Q: The target is a ferredoxin from an Acidiferrobacteraceae bacterium: MTEWVDVVEKNTIEVGEVFVVELEGTDVAIFNVSGEFYAIQDICTHDGSEISTGCVFEHVIECPHHGAQFDIRTGAVLQAPAYEAIRTFPVRVEKGMIQVLNDDGSR

The starting binder is a nanobody, numbered sequentially along its chain: DVQLVESGGGLVQPGGSLRLSCAASESFSFSIQAAWYRQGPGEQRELVAVILRTGRTHYADSVKGRFTISRDNAKNMVYLLMSNLRPEDTAVYYCNRGIGGPWGQGTQVTVSS

Structure prediction before any mutation:
């Protein structure tokens, strides 16, 4: 059964920051984008590198290796050389804690 | 494949200080994020301090003002300076990057009068 996993208190991640966690063997990057939290798999779909090492600008994360850009909110590709979206995870804040939905891992 | 080696623990009197160190194998980087956890006798492992990619730090309420996390990205090391130690700080301390992942053996800190 999927369930929400407590990650950290919401004030741990300020606007423009990222927090990385491992959930069931998957690395997940959690971004604070303008006061809203989003979670994407910590991977650049172009070359497999950790996307969390990239530069964040507004809702965009740019891979530091070849400049692929992704929408943090949706995982959508915004700029080549990537052409596949990054997997996203539901995020919520519950009683001051950031929670990520722990998918059953079927994907 | 990943190795984490904590050191610097020991027996100290209440009010004392210790500085913990953590080295990681080259396949494990603290440049994005580094953290210290602790586990007391019969307790669950708890987050003590974290330092983010930006350099900003966050601490558990129980240690705010007494502990300082820092790191040296060039040496791939993370540190925890503990001051004004109390008996309730007695625990095995572990370093890590995030909530999950590999764990080292930890370093024992014992605060006893």
């Amino acid at each position: 059964m999927t369930e929400w996993v407590d990650v950290v208190e919401k004030n741990t991640i300020e606007v423009g920051e990222v927090f990385v966690v491992e959930l069931e063997g998957t690395d997940v990057a959690i971004f604070n984008v303008s006061g809203e939290f989003y979670a994407i798999q910590d991977i650049c779909t172009h070359d497999g590198s950790e996307i969390s090492t990239g530069c964040v600008f507004e809702h965009v994360i740019e891979c530091p290796h070849h400049g692929a850009q992704f929408d943090i909110r949706t995982g959508a590709v915004l700029q080549a050389p990537a052409y596949e979206a990054i997997r996203t995870f539901p995020v919520r804040v519950e009683k001051g804690m950031i929670q990520v939905l722990n998918d059953d891992g079927s994907r | 494949d990943v190795q984490l080696v904590e050191s610097g623990g020991g027996l100290v009197q209440p009010g004392g200080s210790l500085r913990l160190s953590c080295a990681a194998s080259e396949s494990f980087s603290f440049s994005i994020q580094a953290a210290w956890y602790r586990q007391g006798p019969g307790e669950q492992r708890e987050l003590v301090a974290v330092i983010l990619r930006t350099g900003r730090t966050h601490y558990a309420d129980s240690v705010k003002g007494r502990f300082t996390i820092s790191r040296d990205n060039a040496k791939n090391m993370v540190y925890l300076l503990m001051s004004n130690l109390r008996p309730e700080d007695t625990a095995v301390y572990y370093c890590n990057r995030g909530i999950g992942g590999p764990w080292g053996q930890g370093t024992q800190v014992t605060v006893s009068s």

A: All structures and binding effects discussed here are computed, not measured.

Q: The starting design has no reliable pose, so its contacts are unknown. How do the binder changes Gln33Asn in CDR1 and Arg56Asn in CDR2 look for binding?

A: Promising: predicted binding improves greatly, and this variant becomes the baseline. Asn33 rests against target Phe19 and Val20 and hydrogen-bonds to the Val20 backbone, while Asn56 hydrogen-bonds to target Glu14 and Glu17. The shorter amide at 33 may fit closely against that target strand, but either change could be responsible.

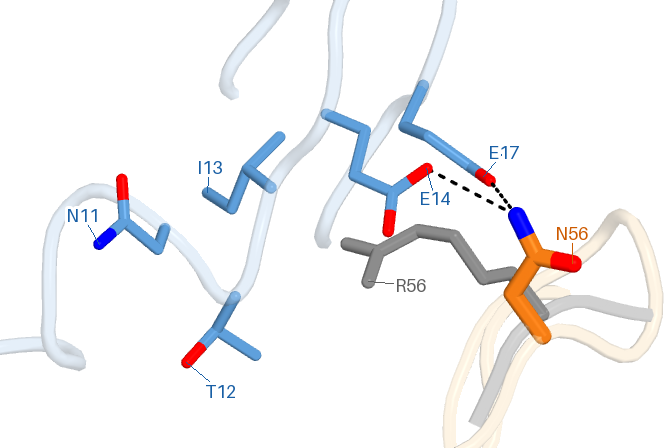
Arg56Asn near target Glu14 and Glu17, with the old side chain gray, the new one orange and target residues blue. Here and below, any dashes link polar atoms that lie close in one sampled model; only those that persist from model to model count as bonds in the text.

Q: In CDR2, His58 touches target Thr12 and Glu14 and hydrogen-bonds to the Thr12 backbone; in CDR3, Arg97 forms a salt bridge with target Asp27. Briefly: His58Gln plus Arg97His, and binding?

A: They impair it severely in the prediction, leaving no dependable pose. Histidine is shorter than arginine and mostly neutral, so it probably loses the bridge, though His58Gln may also contribute.

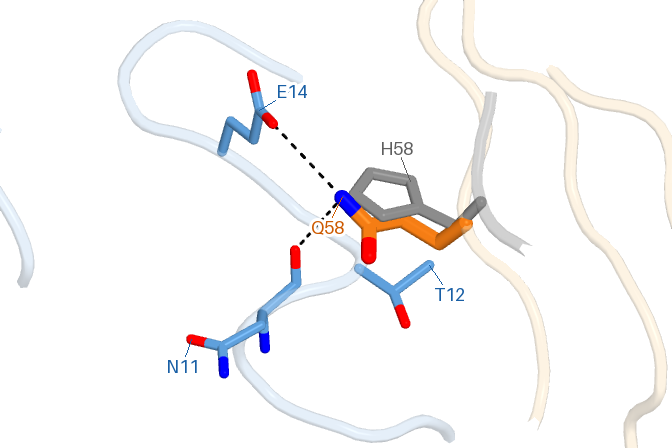
His58Gln beside target Asn11, Thr12 and Glu14.

Q: Asn33 holds the target's Val20 backbone, and Ile99 in CDR3 nestles against target Val5, Val7 and Val21. Does the Asn33Val and Ile99His variant enhance binding?

A: No, it sharply reduces predicted binding, and the pose becomes uncertain. Valine's side chain cannot hydrogen-bond, and histidine brings polarity to a hydrophobic patch; either could matter.

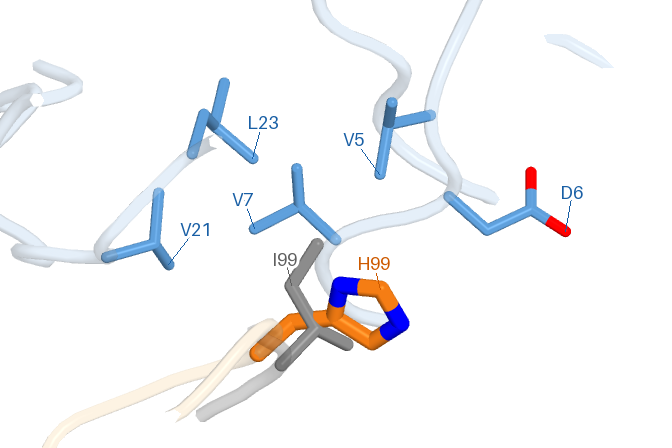
Ile99His among target Val5, Val7 and Val21.

Q: Ile32 in CDR1 contacts target Val18, Val20, Ser52 and Thr53, while Asn56 bonds to target Glu14 and Glu17. How do Ile32Phe and Asn56His look?

A: Poor; modelled binding deteriorates greatly, with no clear docking position. The rings may fit badly where smaller side chains sit, but their effects cannot be separated.

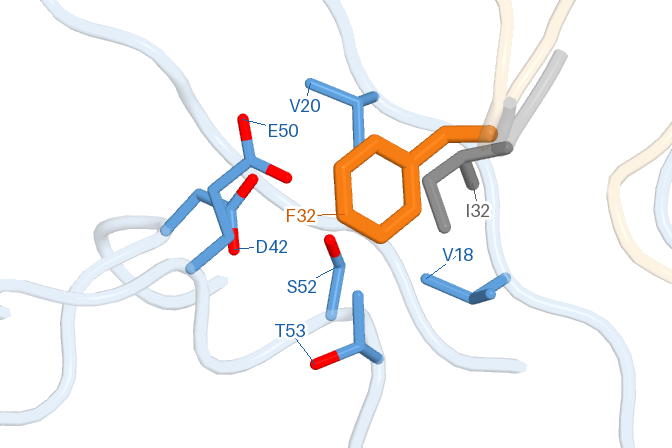
Ile32Phe laid onto the baseline pose, near target Val18, Val20, Ser52 and Thr53.

Q: Arg53 in CDR2 lies against target Val18 and hydrogen-bonds to the backbone of target Ser52 and Gly54. What does Arg53Gly do to binding?

A: It is predicted to impair it badly, and no convincing complex forms. Glycine has no side chain to reach that backbone, which likely removes an anchor.

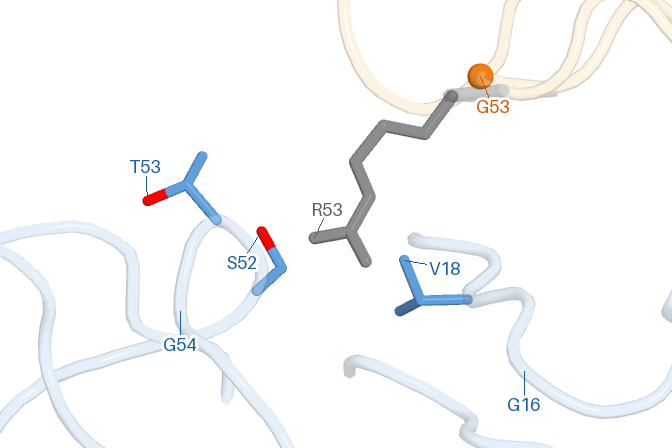
Arg53Gly near target Val18, Ser52 and Gly54.

Q: Val50 in CDR2 touches target Thr12, and Gly98 in CDR3 grazes target Phe19. Do Val50Pro and Gly98Ser enhance binding?

A: No, computed binding falls steeply, without a trustworthy pose. Proline might distort the binder's strand, or serine might restrict a backbone that needs glycine's freedom.

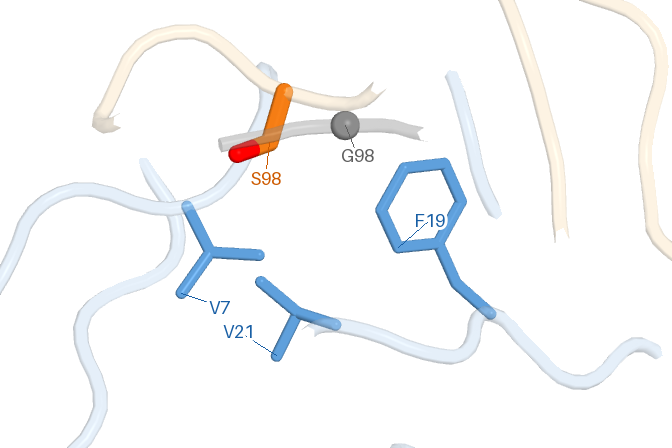
Gly98Ser near target Val7, Phe19 and Val21.

Q: Thr54 in CDR2 touches and hydrogen-bonds to target Glu17. How does Thr54Lys look?

A: Unremarkable, with predicted binding about unchanged, so the baseline keeps threonine. Lys54 still touches Glu17 and bonds to it through its own backbone, as binder Arg53 now does. Binder Asn56 and His58 add contacts with target Glu14. The lysine forms no salt bridge, and the extra contacts bring no evident benefit.

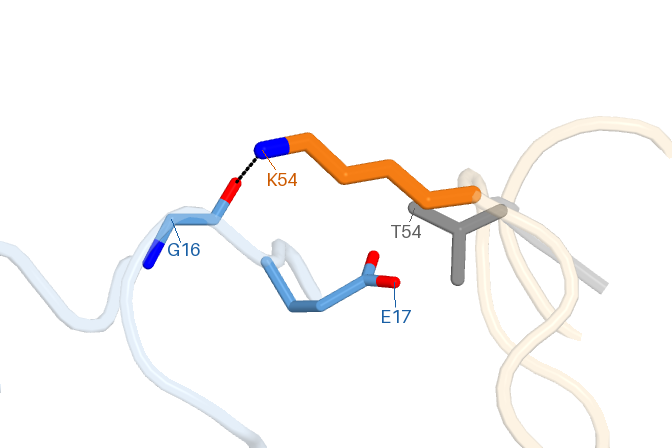
Thr54Lys beside target Gly16 and Glu17.

Q: Arg97 pairs with target Asp27. Briefly: Arg97Phe and binding?

A: It greatly impairs predicted binding, and the binder's placement becomes unreliable. This change comes alone, so it points to a need for arginine's charge or reach, which phenylalanine cannot offer the aspartate.

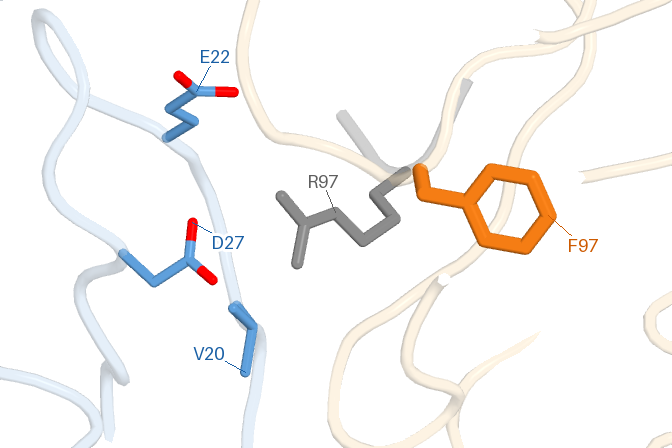
Arg97Phe laid onto the baseline pose, near target Val20, Glu22 and Asp27.

Q: Asn56 bonds to target Glu14 and Glu17, and Gly98 lightly brushes target Phe19. Does the Asn56Asp and Gly98Leu variant enhance binding?

A: No, expected binding is much weaker, with no settled pose. Aspartate may repel the glutamates, and leucine may crowd the interface.

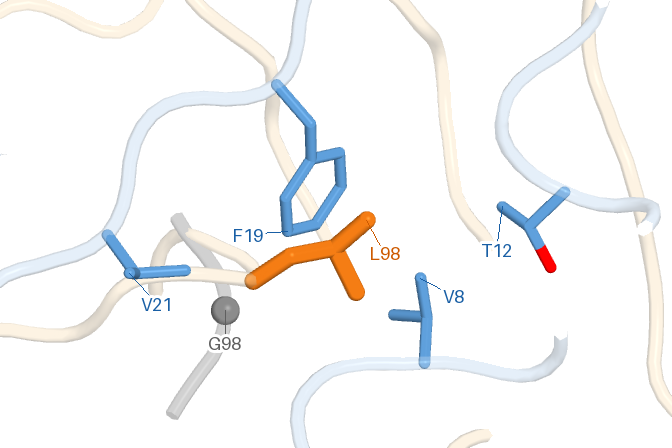
Gly98Leu laid onto the baseline pose, near target Val8, Phe19 and Val21.

Q: Ile32 sits against target Val18, Val20, Ser52 and Thr53, and Thr54 bonds to target Glu17. How do Ile32Val and Thr54Ile look?

A: Poor; predicted binding deteriorates markedly, and the pose is unresolved. Valine may fill the space less well, while isoleucine lacks threonine's hydroxyl. Neither can be blamed individually.

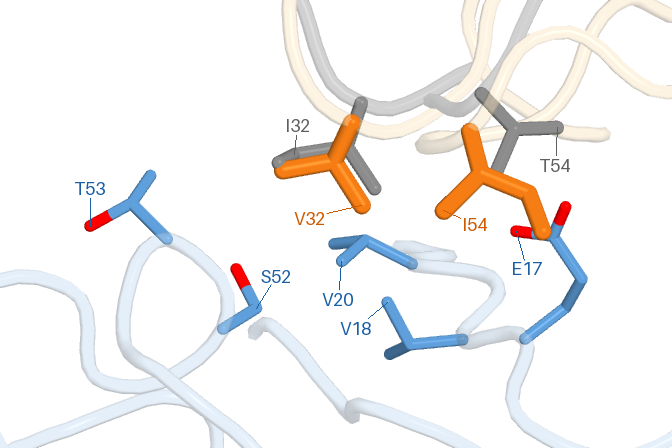
Ile32Val and Thr54Ile near target Glu17, Val18 and Val20.

Q: Leu52 in CDR2 leans on target Glu17 and Phe19, and Arg97 bridges to target Asp27. What do Leu52Gln and Arg97Asn do to binding?

A: They impair it heavily in the model, which gives no firm placement. The amides probably sacrifice both a hydrophobic contact and a charge pair.

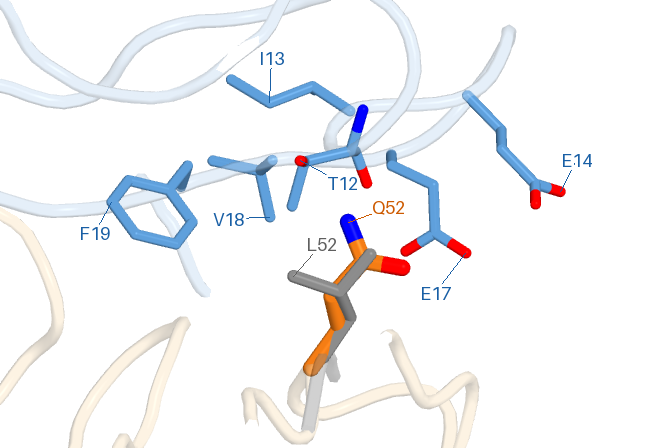
Leu52Gln laid onto the baseline pose, near target Glu17 and Phe19.

Q: Asn33 touches target Phe19 and bonds to the target's Val20 backbone. Does Asn33Met enhance binding?

A: No, it strongly reduces predicted binding, leaving the pose in doubt. Methionine is longer and lacks the amide, suggesting that hydrophobic contact alone is insufficient here.

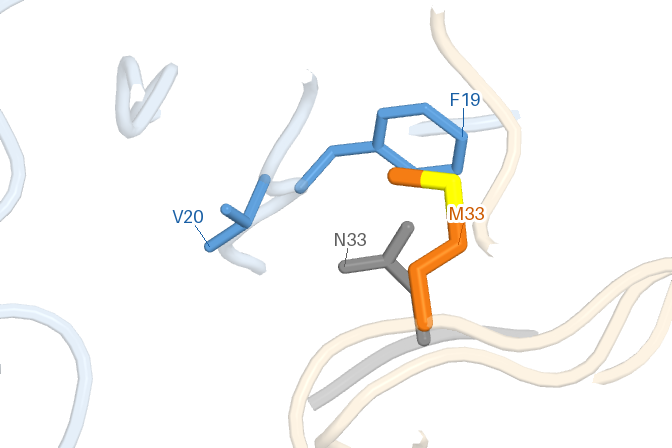
Asn33Met laid onto the baseline pose, beside target Phe19 and Val20.

Q: How does Asn33Asp look, at that same contact with the target's Val20 backbone?

A: Poor; computed binding deteriorates greatly, again without a reliable pose. Aspartate matches asparagine's size, but is charged and cannot donate a side-chain hydrogen bond. The site seems to need a short, neutral donor.

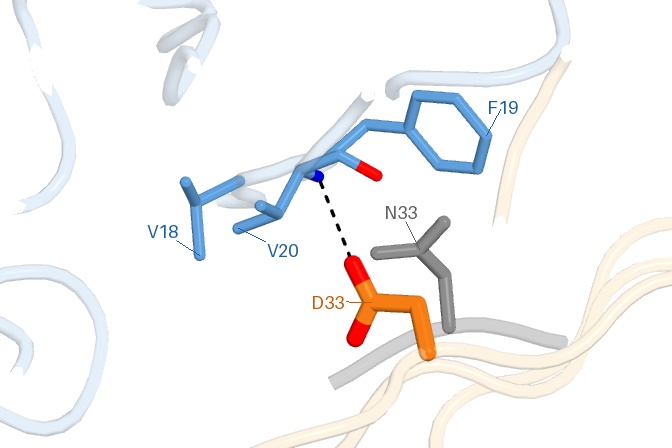
Asn33Asp beside target Val18, Phe19 and Val20.

Q: Arg53 contacts target Val18 and the backbone of target Ser52 and Gly54, while Pro102 in CDR3 skims target Glu22. Briefly: Arg53Lys plus Pro102Ala, and binding?

A: They improve predicted binding, and both enter the baseline. Lys53 keeps arginine's contacts and adds target Thr53, while Ala102 makes no lasting contact. Binder Ile32 loses target Val18, and binder Ile99 loses target Val5. Lysine may fit more neatly, or removing proline may relax CDR3.

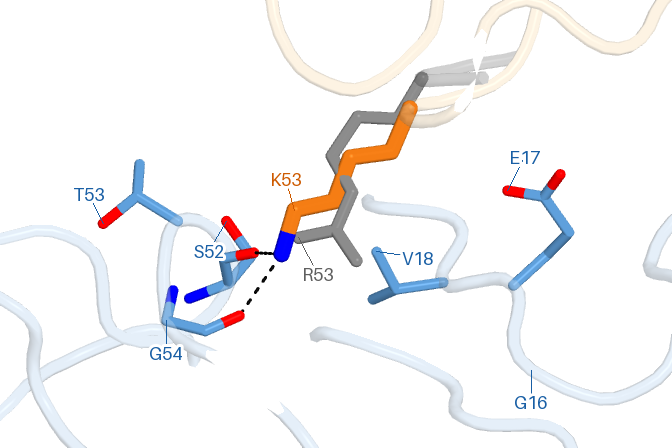
Arg53Lys near target Val18, Ser52, Thr53 and Gly54.

Q: Asn56 hydrogen-bonds to target Glu14 and Glu17. Does Asn56Arg enhance binding?

A: Yes, it enhances modelled binding and joins the baseline. Arg56 forms salt bridges with both glutamates and bonds to the target's Thr12 backbone. Binder Leu47 and His58 gain contacts with target Val8 and Asn11, respectively, while binder Lys53 and Thr54 let go of target Val18 and Glu17. Complementary charge likely explains the gain. Since this restores the starting residue, the first variant's improvement probably comes from Gln33Asn.

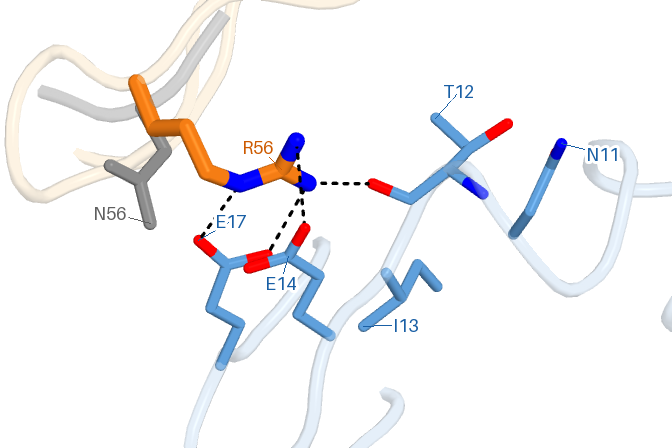
Asn56Arg near target Thr12, Glu14 and Glu17.

Q: Binder Lys53 touches target Thr53 and bonds to the backbone of target Ser52 and Gly54. How does Lys53Thr look?

A: Poor; predicted binding deteriorates sharply. The new threonine only grazes target Val18, and binder Leu47 loses target Val8. Like glycine, it seems too short for the bonds that lysine and arginine make.

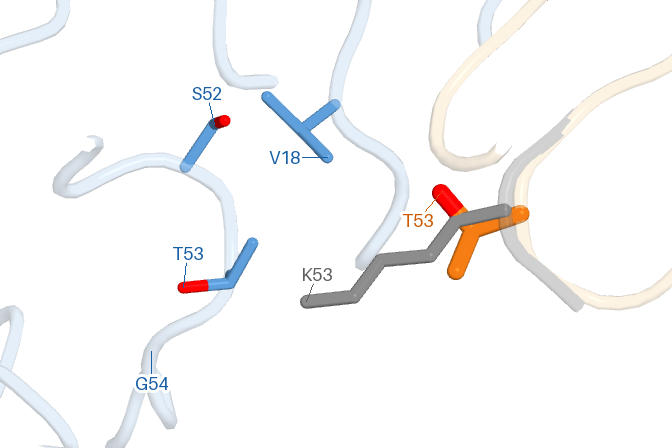
Binder Lys53Thr near target Val18, Ser52 and Gly54.

Q: Val50 now contacts target Thr12 and Phe19, and Gly98 pairs backbone to backbone with target Glu22. What do Val50Leu and Gly98Met do to binding?

A: They impair it, by prediction. Leu50 scarcely reaches target Thr12 and Ile13. Met98 lies against target Val8, Phe19 and Val21, but the backbone bond disappears. Binder Ile32 regains target Val18, while binder Leu47, Leu52 and His58 lose contacts. The added bulk may shift the interface.

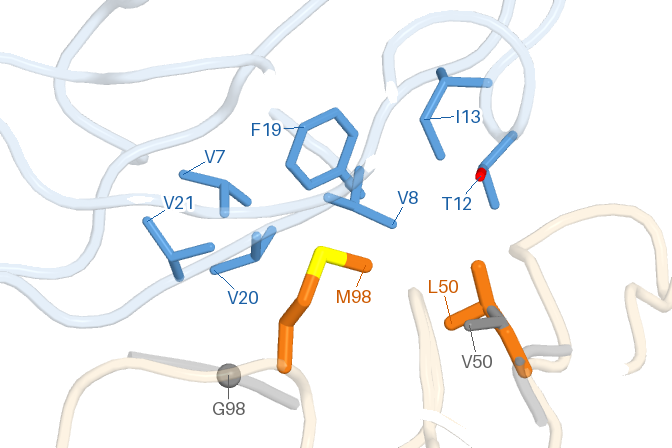
Gly98Met and Val50Leu near target Val8, Thr12, Phe19 and Val21.

Q: Arg97 touches target Val20 and bridges to target Asp27, while Gly100 in CDR3 shares a backbone hydrogen bond with target Glu22. Do Arg97Ser and Gly100Gln enhance binding?

A: No, they greatly reduce computed binding. Ser97 just brushes Val20, and Gln100 touches Glu22 without the backbone bond. Losing that bond and the salt bridge plausibly explains the drop.

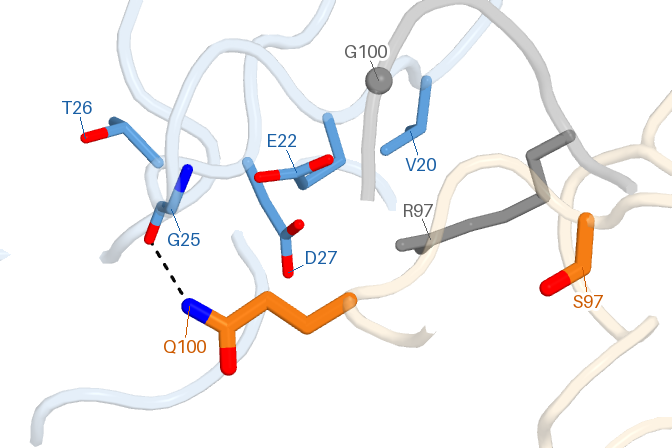
Arg97Ser and Gly100Gln near target Val20, Glu22 and Asp27.

Q: Leu52 rests on target Phe19, and Arg97 meets target Val20 and Asp27. How do Leu52Phe and Arg97Tyr look?

A: Poor; predicted binding deteriorates severely, with no credible pose. Tyrosine cannot form the salt bridge, a likely cost of every replacement at 97, so the effect of Leu52Phe remains unclear.

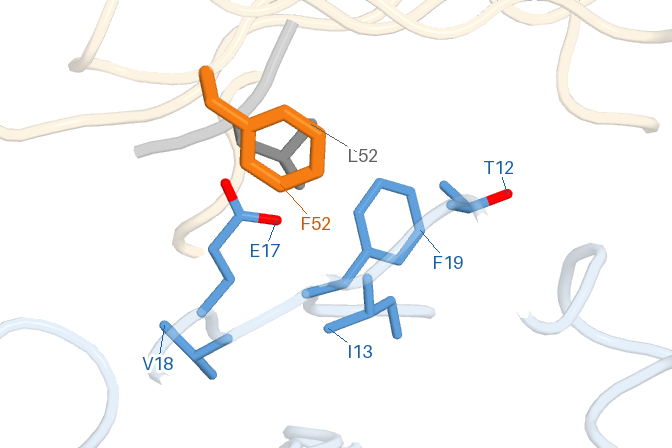
Leu52Phe laid onto the baseline pose, near target Glu17 and Phe19.

Q: Which design comes out best overall?

A: The one carrying Gln33Asn, Arg53Lys and Pro102Ala, with Arg56 restored, which is predicted to bind far better than the start: DVQLVESGGGLVQPGGSLRLSCAASESFSFSINAAWYRQGPGEQRELVAVILKTGRTHYADSVKGRFTISRDNAKNMVYLLMSNLRPEDTAVYYCNRGIGGAWGQGTQVTVSS

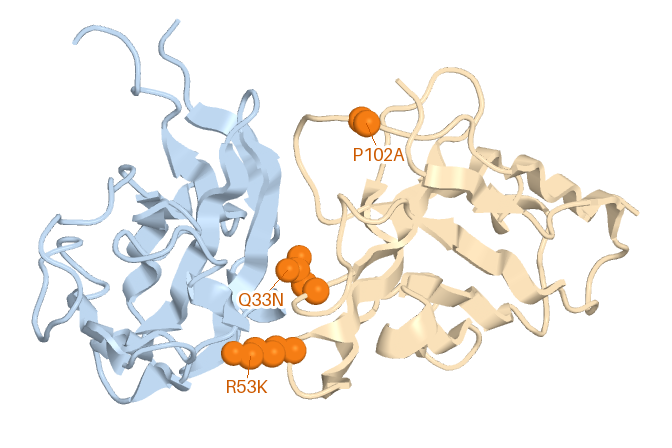
The final complex, with the target pale blue, the binder pale orange and side chains that differ from the start as orange spheres.

Q: What does this target want from a binder?

A: The predictions favor a short, neutral amide at binder position 33 for the target's Val20 backbone. They also favor long, positive side chains: Lys53 for the backbone of target Ser52 and Gly54, Arg56 for target Glu14 and Glu17, and Arg97 for target Asp27.

With less certainty, because the evidence comes from paired changes, they favor aliphatic side chains at binder positions 32, 50, 52 and 99 against the target's valines and Phe19, His58 beside target Thr12, and glycines at 98 and 100 along the target's Glu22 backbone.

They disfavor replacing Asn33 or Arg97 and shortening Lys53. Negative charge at 56, bulk at those glycines and polar groups at the hydrophobic contacts are probably also best avoided.